# Designing a nanobody against a Sphingomonas polyhydroxyalkanoic acid system family protein

The target, a polyhydroxyalkanoic acid system family protein from an unclassified Sphingomonas: MTEPIRIDLPHQLGTAGARARVDGAMADIERRLPAAKLADRRWAGDTLFVTVEMMGQKLATRADIHDSRVHLEIELPAILALFASRIREKIAKEGPKLLA

The starting nanobody, numbered sequentially along its chain: EVQLVESGGGLVQPGGSLRLSCAASGFSILDYPIAWFRQAPGKEREGVSGINARSGVTYYADSVKGRFTISSDNAKNTVYLQMNSLRPEDTAVYYCARLEFDLGEFSYTLEATYWGKGTLVTVSS

Computed backbone of the complex, before any changes:
């Protein structure tokens, strides 16, 4: 199966606060991890679309911002799908830290 | 000690079938995905198929989709590659390997760090 990873990250920031925090996180990612590139970044309402390009791979990402959660959908290249559970676990562990 | 042992290679006519086995020891195939690679004479080693035995997720290169099937027998700690409708271009030494995936805060590495010795598959009239 090639379905995307879907995960909800809880927060207590409200929609506007979470949107601002996500924008800040994008800038931090590019500064801290120069091998990663954030391409095709755009907002449509409260949904962020971005492609994370890293090590020759492209990960199409969607973040839907809600009042008390962010819904993430991440499309993995076929070979990375073998590790989807590890990737999901890492995001679930580290994602809320970005929204605290 | 981590070991991977391939078997099942041989000479087969075009259109034929072979089943390769990859017996793992020193670790559980439930904990690390296993992938098959092949290397034909004069070519770079290329990925063929992979399996995460815990999740059941599989991967196939476009050149083998619909002809090859990867599976596992977790009780035997063994991964299989069923190769059907074989073609001369499938001729290669086939290797199984344990895939390593390290996920950092905003990075990852994917490597094949333990390899078997390989098993030769020859598809020829």
């Amino acid at each position: 199966m090639t379905e995307p990873i879907r995960i909800d990250l809880p927060h207590q920031l409200g929609t506007a606060g979470a949107r601002a925090r996500v924008d800040g996180a994008m800038a931090d990612i590019e500064r801290r991890l120069p091998a990663a590139k954030l391409a095709d970044r755009r907002w449509a309402g409260d949904t962020l679309f971005v492609t994370v390009e890293m090590m020759g791979q492209k990960l199409a990402t969607r973040a839907d911002i809600h009042d008390s959660r962010v819904h993430l959908e991440i499309e993995l290249p076929a070979i990375l799908a073998l590790f989807a559970s590890r990737i999901r676990e890492k995001i679930a562990k580290e994602g809320p830290k970005l929204l605290a | 000690e981590v070991q991977l042992v391939e078997s099942g290679g041989g000479l087969v006519q075009p259109g034929g079938s072979l089943r390769l086995s990859c017996a793992a020891s020193g670790f559980s195939i439930l904990d690390y995905p296993i992938a098959w690679f092949r290397q034909a004479p004069g070519k770079e080693r290329e990925g063929v198929s992979g399996i995460n035995a815990r999740s059941g997720v599989t991967y196939y290169a476009d050149s083998v989709k619909g002809r090859f099937t990867i599976s596992s027998d977790n009780a035997k700690n063994t991964v299989y590659l069923q190769m059907n409708s074989l073609r001369p271009e499938d001729t290669a030494v086939y290797y199984c390997a344990r895939l390593e995936f390290d996920l950092g805060e905003f990075s990852y590495t994917l490597e094949a760090t333990y390899w078997g010795k390989g098993t030769l598959v020859t598809v020829s009239s």

All structures and binding outcomes described here come from computation, and none from measurement.

## The hydrophobic patch around target L82 and F83

What does L99E, in the binder's CDR3, do to the starting design?

The modelled interaction gets weaker. Binder L99 rests against target F83, and with glutamate there the nanobody has no reliable placement. A charged carboxylate is probably costly to bury against an aromatic ring. The starting design remains the current lead.

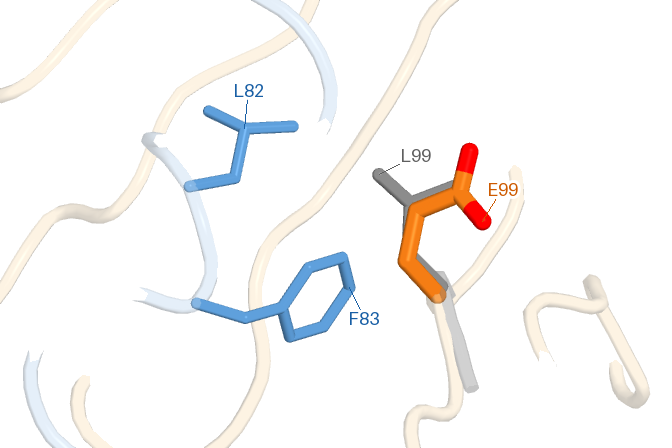
L99E beside target L82 and F83, with the old side chain in gray, the new one in orange and target residues in blue. In every panel, a dashed line is a polar contact in that particular model; the text goes by what most predictions agree on, which may be fewer bonds.

How does glutamate fare in CDR2, as Y59E?

This variant is a poorer predicted binder. Binder Y59 covers target A78, I79 and L82, all nonpolar, whereas the variant's binding geometry is uncertain. Glutamate likely offers this surface too little hydrophobic area, along with an unpaired charge.

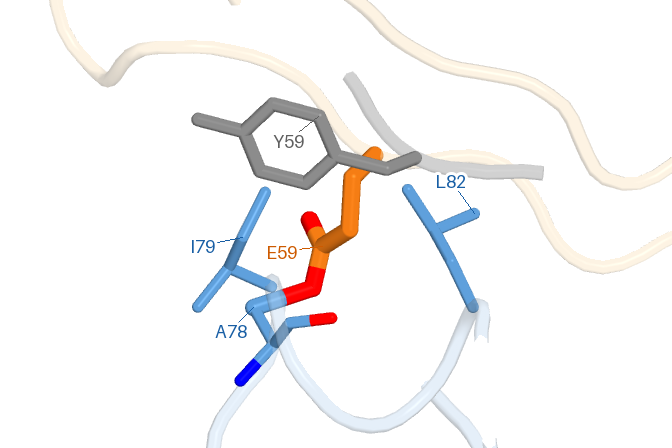
Y59E with target A78, I79 and L82.

What follows from P33T in CDR1?

The variant is predicted to bind more tightly and becomes the current lead. Proline and threonine both lie against target L82 and F83, so the contacts do not explain the gain. Threonine does bring a hydroxyl and a backbone NH, either of which might suit the site.

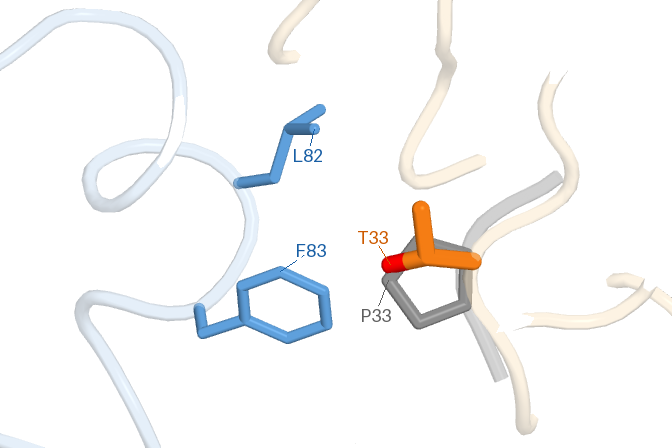
P33T next to target L82 and F83.

What does adding a methyl group in CDR2, through G50A, do?

It is expected to enhance affinity, and A50 joins T33 in the current lead. Glycine only grazes target L82, while alanine sits firmly against it, plausibly filling a small gap. Farther away, binder F106 picks up contact with target V52, and binder Y108 with target Q57.

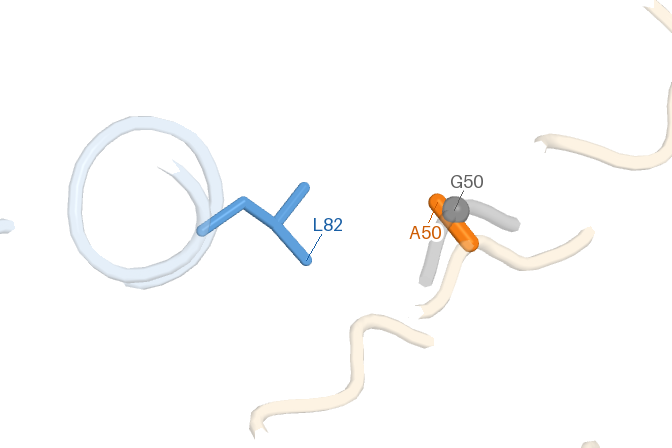
G50A and target L82.

How does the binder respond to N52V?

It is predicted to bind much more weakly. Binder N52 hydrogen-bonds to the backbone of target L82, and the valine variant finds no dependable orientation. Valine is similar in size but has no side-chain donor or acceptor, which suggests that this polar link helps anchor CDR2 on a largely greasy patch.

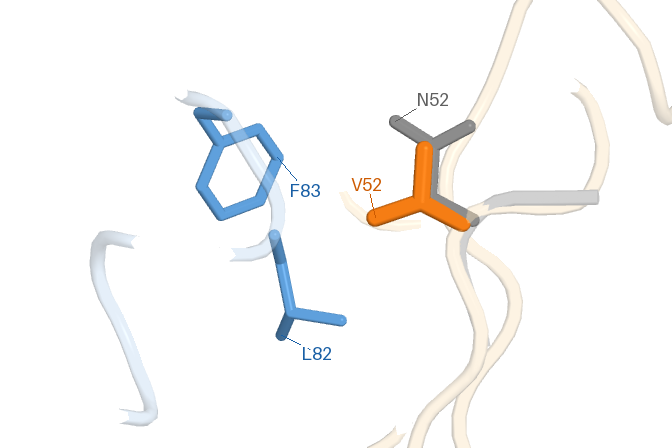
N52V near target L82 and F83, with the variant laid onto the earlier design's pose.

## CDR2 and the CDR3 loop

What happens with I51S+N52Y+S55Y+E105R?

The modelled interaction gets far weaker, with no trustworthy arrangement of the complex. In the current lead, binder I51 brushes target L82 and binder S55 has no stable partner. Binder N52 makes its bond to the target backbone, while binder E105 forms a salt bridge with target R32 and leans on L33. Replacing the asparagine and setting arginine opposite arginine are both plausible causes, but their effects cannot be separated.

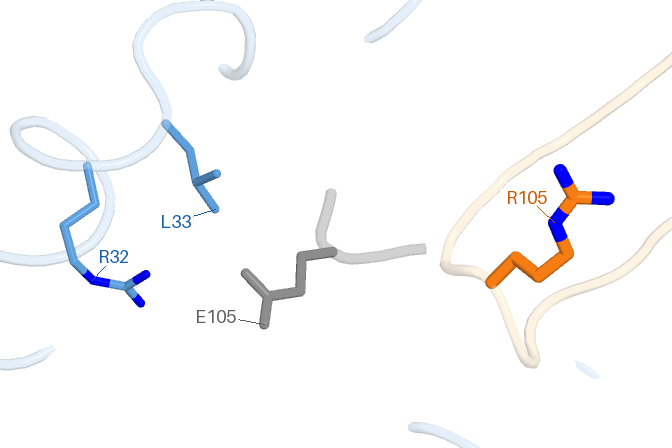
E105R with target R32 and L33, the variant superimposed on the earlier design's pose.

How does S55A+G104L compare with the current lead?

It is far inferior by the score and cannot be placed with confidence. Binder S55 makes no lasting contact and G104 only skims target K90, so lost contacts hardly account for this. Glycine may permit a CDR3 turn that leucine strains or crowds, although neither substitution is tested alone.

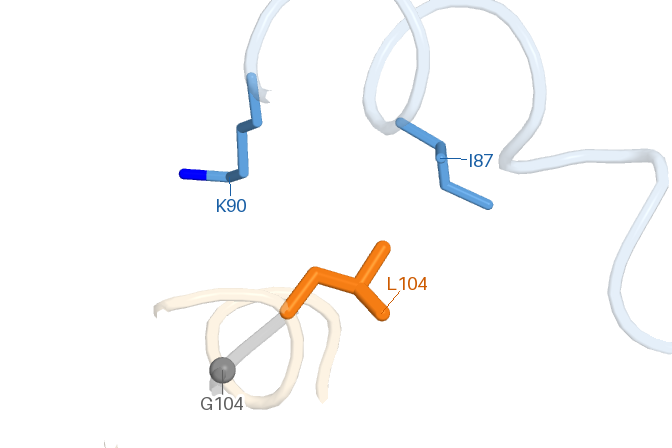
G104L beside target I87 and K90.

What is the effect of F101I+S107R, both in CDR3?

The pair makes a better predicted binder, and both substitutions enter the current lead. Binder F101 touches target L80, F83, R86 and I87. The smaller isoleucine keeps F83 and R86, along with the hydrogen bond from its own backbone to R86, and binder L103 now reaches R86 too. Binder position 107 stays at the fringe of target M54 and M55 with either side chain. The loop may settle more comfortably, but the credit belongs to the pair.

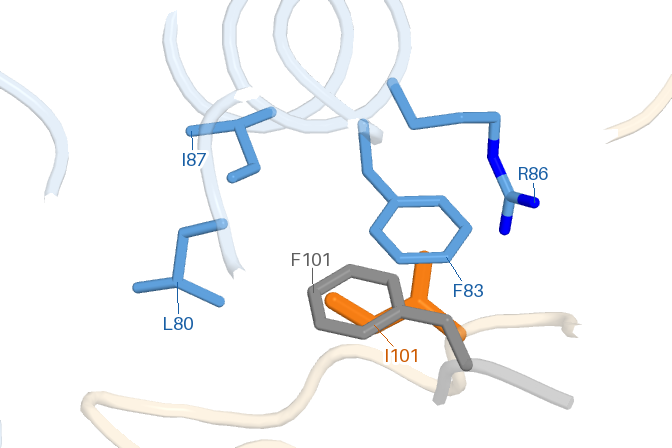
F101I among target L80, F83, R86 and I87.

Where does T33P+I101L+D102E+R107T leave the design?

The combination is expected to reduce affinity. Binder P33 still meets target L82 and F83, position 102 stays out of steady contact, and T107 trades a faint touch on target M54 and M55 for one on L33. Binder L101 retains target F83 and gains I87, but gives up both packing and hydrogen bonding with R86. Binder Y59, E105 and F106 also lose their packing against target L82, L33 and A36, respectively. Such scattered losses suggest subtle repositioning, with no single substitution clearly responsible.

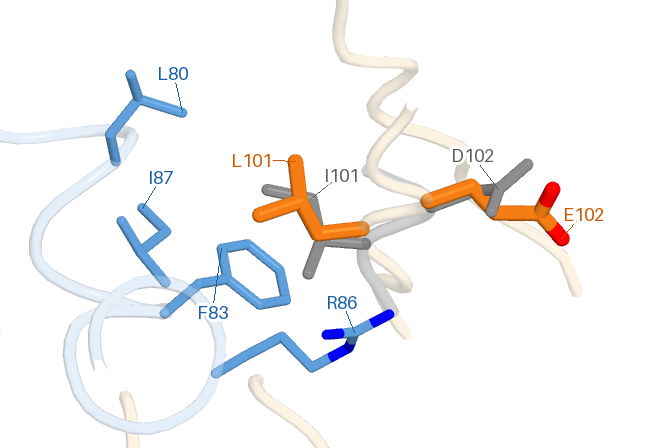
I101L+D102E with target L80, F83, R86 and I87.

## The rims at target R32 and S85

What comes of S55E+E105I, which adds an acid to CDR2 and removes one from CDR3?

The variant is a much poorer predicted binder, with no well-defined binding mode. Binder S55 has no steady contact to lose, whereas E105 pairs with target R32 and lies against L33. Isoleucine cannot form that salt bridge, making it the likelier cause, though this variant cannot clear S55E.

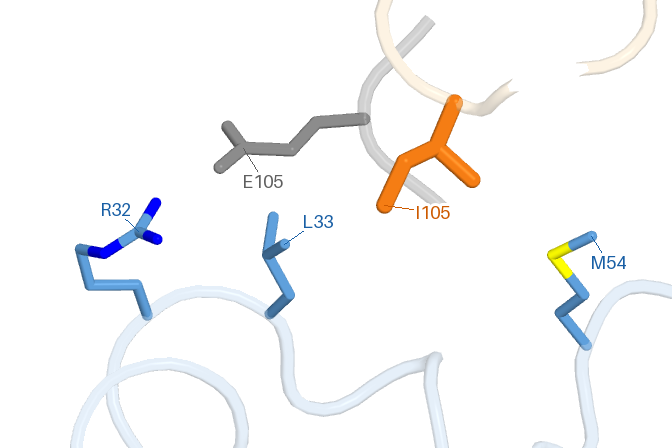
E105I near target R32, L33 and M54, with the variant overlaid on the earlier design's pose.

And with a different partner, as T58I+E105I?

Predicted binding is again far weaker. Binder position 58 is only marginally in touch with target L82 before and after. Binder I105 loses the salt bridge to target R32 and scarcely reaches L33, the nanobody shifts, and binder F106 leaves target A36. E105I is never tested alone, but its presence in both variants points to a need for the negative charge.

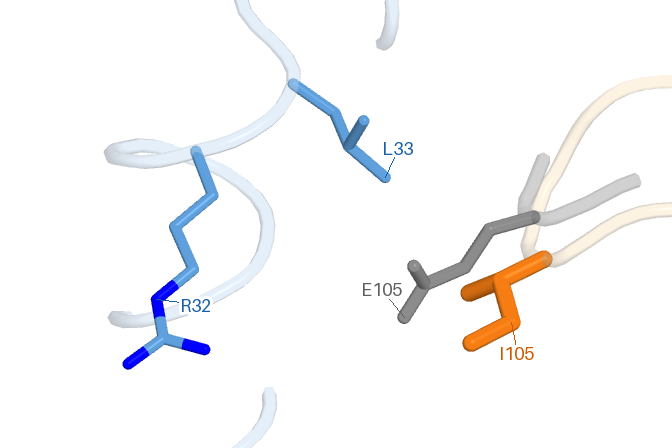
E105I beside target R32 and L33.

How does I29V+L30R+S55E+V57A fare?

The modelled interaction gets stronger, and the current lead takes all four substitutions. Binder positions 29 and 30 have no consistent target contact either way, and A57 keeps valine's contacts with target A81 and L82. The visible change is at binder E55, which lies along target L82, A84 and S85 and hydrogen-bonds to both the backbone and side chain of S85. Glutamate apparently spans a distance that serine cannot. That is a plausible source of the gain, though the other substitutions may contribute, and it adds to the suspicion on E105I in S55E+E105I.

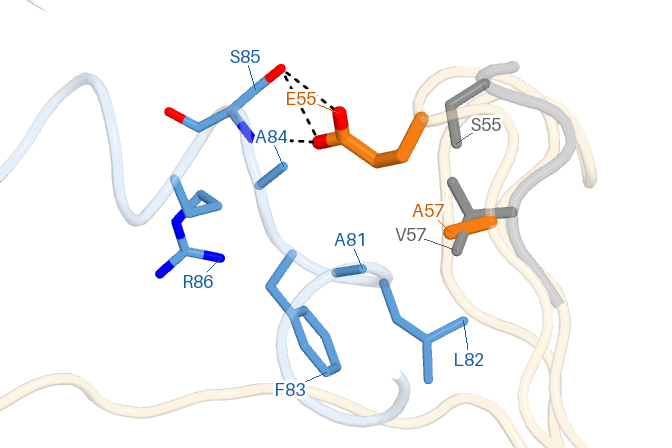
S55E+V57A with target A81, L82, F83, A84, S85 and R86.

## Side-chain packing from target L33 to K90

What does F106S do in CDR3?

It is expected to reduce affinity sharply. The ring of binder F106 nestles among target I29, L33, A36, V52 and M54, whereas serine merely brushes R32. The nanobody moves, binder E105 loses its salt bridge, and binder Y108 parts from target Q57 and L80. The large hydrophobic side chain seems both to fill this site and to hold its CDR3 neighbours in position.

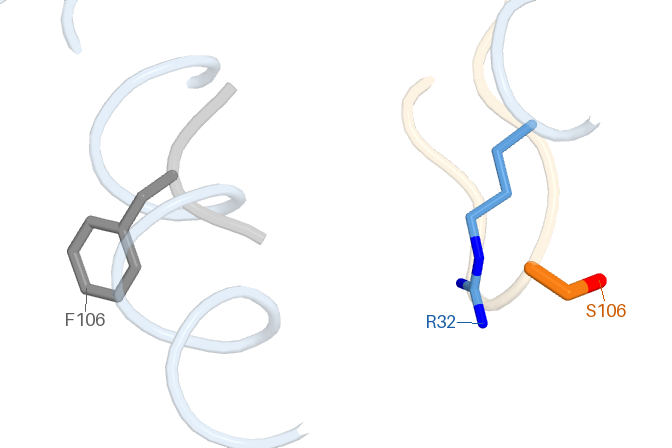
F106S and target R32, with the old binder laid onto the new pose.

What if binder position 33 takes another branched residue, through T33I?

The variant is predicted to bind far more weakly. In the current lead, binder T33 now shows a hydrogen bond to the backbone of target L82, as well as contact with L82 and F83. Isoleucine keeps the packing but loses the bond. Binder E55 also loses contact with target L82 and A84 and its bond to the S85 backbone. Since threonine outperforms both proline and isoleucine, a small side chain with a hydroxyl appears to fit best.

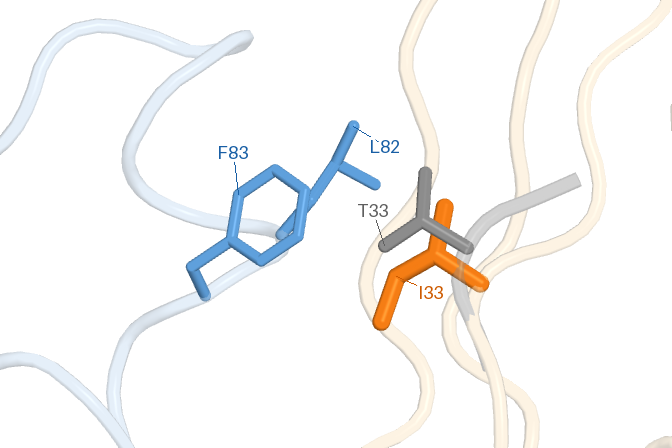
T33I against target L82 and F83.

How does an aromatic ring fare at binder position 103, as L103F?

It is inferior by the score. Leucine and phenylalanine contact the same target residues, R86, I87 and K90. The losses lie further along the loop, where binder E105 gives up its salt bridge to target R32 and binder F106 leaves target A36 and V52. The bulkier ring may nudge CDR3 away from that neighbouring site.

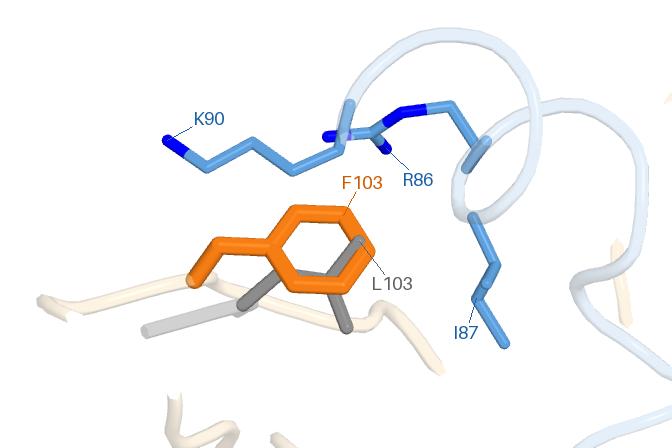
L103F alongside target R86, I87 and K90.

What results from L99G+L103P+R107V+Y108H?

The modelled interaction gets much weaker, and no convincing complex emerges. Binder R107 is peripheral, but L99 covers target F83, L103 lies along target R86, I87 and K90, and Y108 spans target M54, M55, Q57 and L80. The substitutions remove much of that nonpolar surface, and glycine and proline may also reshape the loop. Their individual shares are unknown.

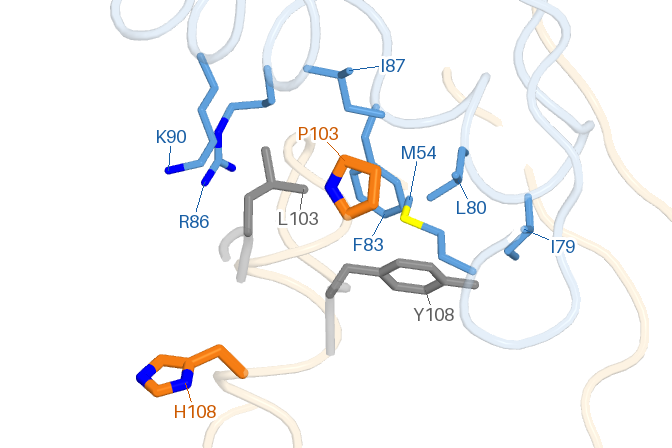
Y108H+L103P with target M54, I79, L80, F83, R86, I87 and K90, the variant placed on the earlier design's pose.

What does I101L, an exchange between isomers, do on its own?

It yields a far poorer predicted binder. Local contacts do not explain this, since binder L101 keeps target F83 and the backbone hydrogen bond to R86, and even adds I87. Elsewhere, binder L103 loses target I87, binder E105 loses its salt bridge, and binder F106 exchanges target I29 for R32. Isoleucine's branching near the backbone may set the loop's shape, which would also fit the earlier variants involving phenylalanine and leucine here. The milder predicted loss when I101L has three companions suggests that effects depend on context.

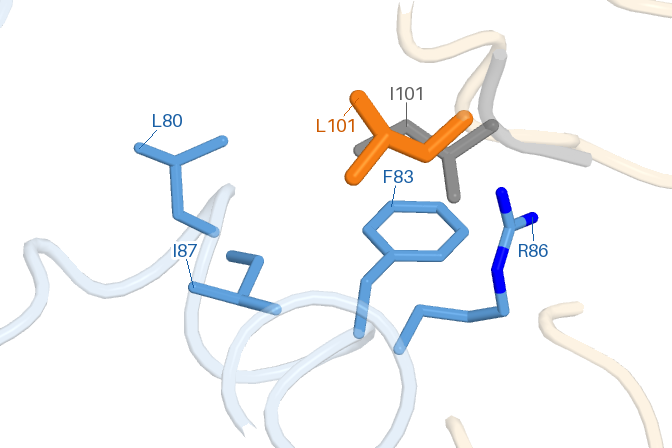
I101L amid target L80, F83, R86 and I87.

## The whole interface

The best design overall carries I29V+L30R+P33T+G50A+S55E+V57A+F101I+S107R. It is predicted to bind far more tightly than the starting nanobody, and its interface is modelled with confidence.

Its sequence: EVQLVESGGGLVQPGGSLRLSCAASGFSVRDYTIAWFRQAPGKEREGVSAINAREGATYYADSVKGRFTISSDNAKNTVYLQMNSLRPEDTAVYYCARLEIDLGEFRYTLEATYWGKGTLVTVSS

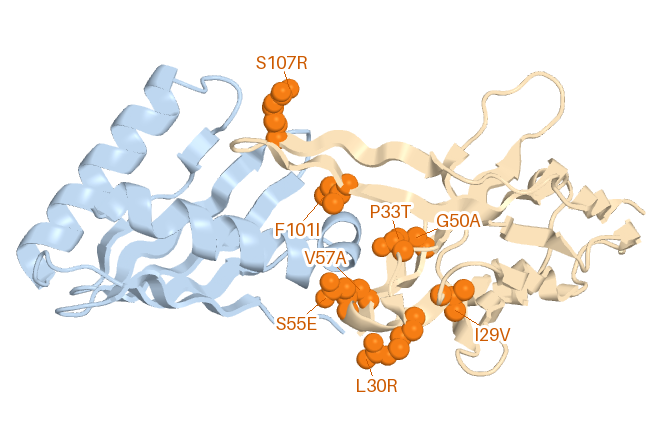
The final complex, with the target in pale blue, the binder in pale orange and side chains that differ from the start as orange spheres.

Around target L82 and F83, the predictions favor close nonpolar packing with well-placed hydrogen bonds. The packing comes from a small alanine at binder position 50, leucine at 99 and an aromatic ring at 59 over nearby target A78 and I79. Binder A57 and L110 also line this patch, though neither is tested alone. Compact polar residues, binder T33 and N52, bond to the target backbone. Binder E55 extends the network to target S85, with the caveat that its benefit is seen only in combination.

Along CDR3, the predictions favor a large hydrophobic ring at 106 and an acid at 105 facing target R32. They also prefer isoleucine to leucine at 101 and leucine to phenylalanine at 103, while binder Y108 supplies broad contact around target M54 and L80.

The changes to avoid, by these predictions, are acids at binder positions 59 and 99, purely nonpolar residues at 33 and 52, and a small polar residue at 106. Removing the acid at 105 is probably harmful too, and bulk at 104 is suspect. Even a conservative CDR3 substitution needs checking against the whole loop, because it can keep its own contacts while its neighbours lose theirs.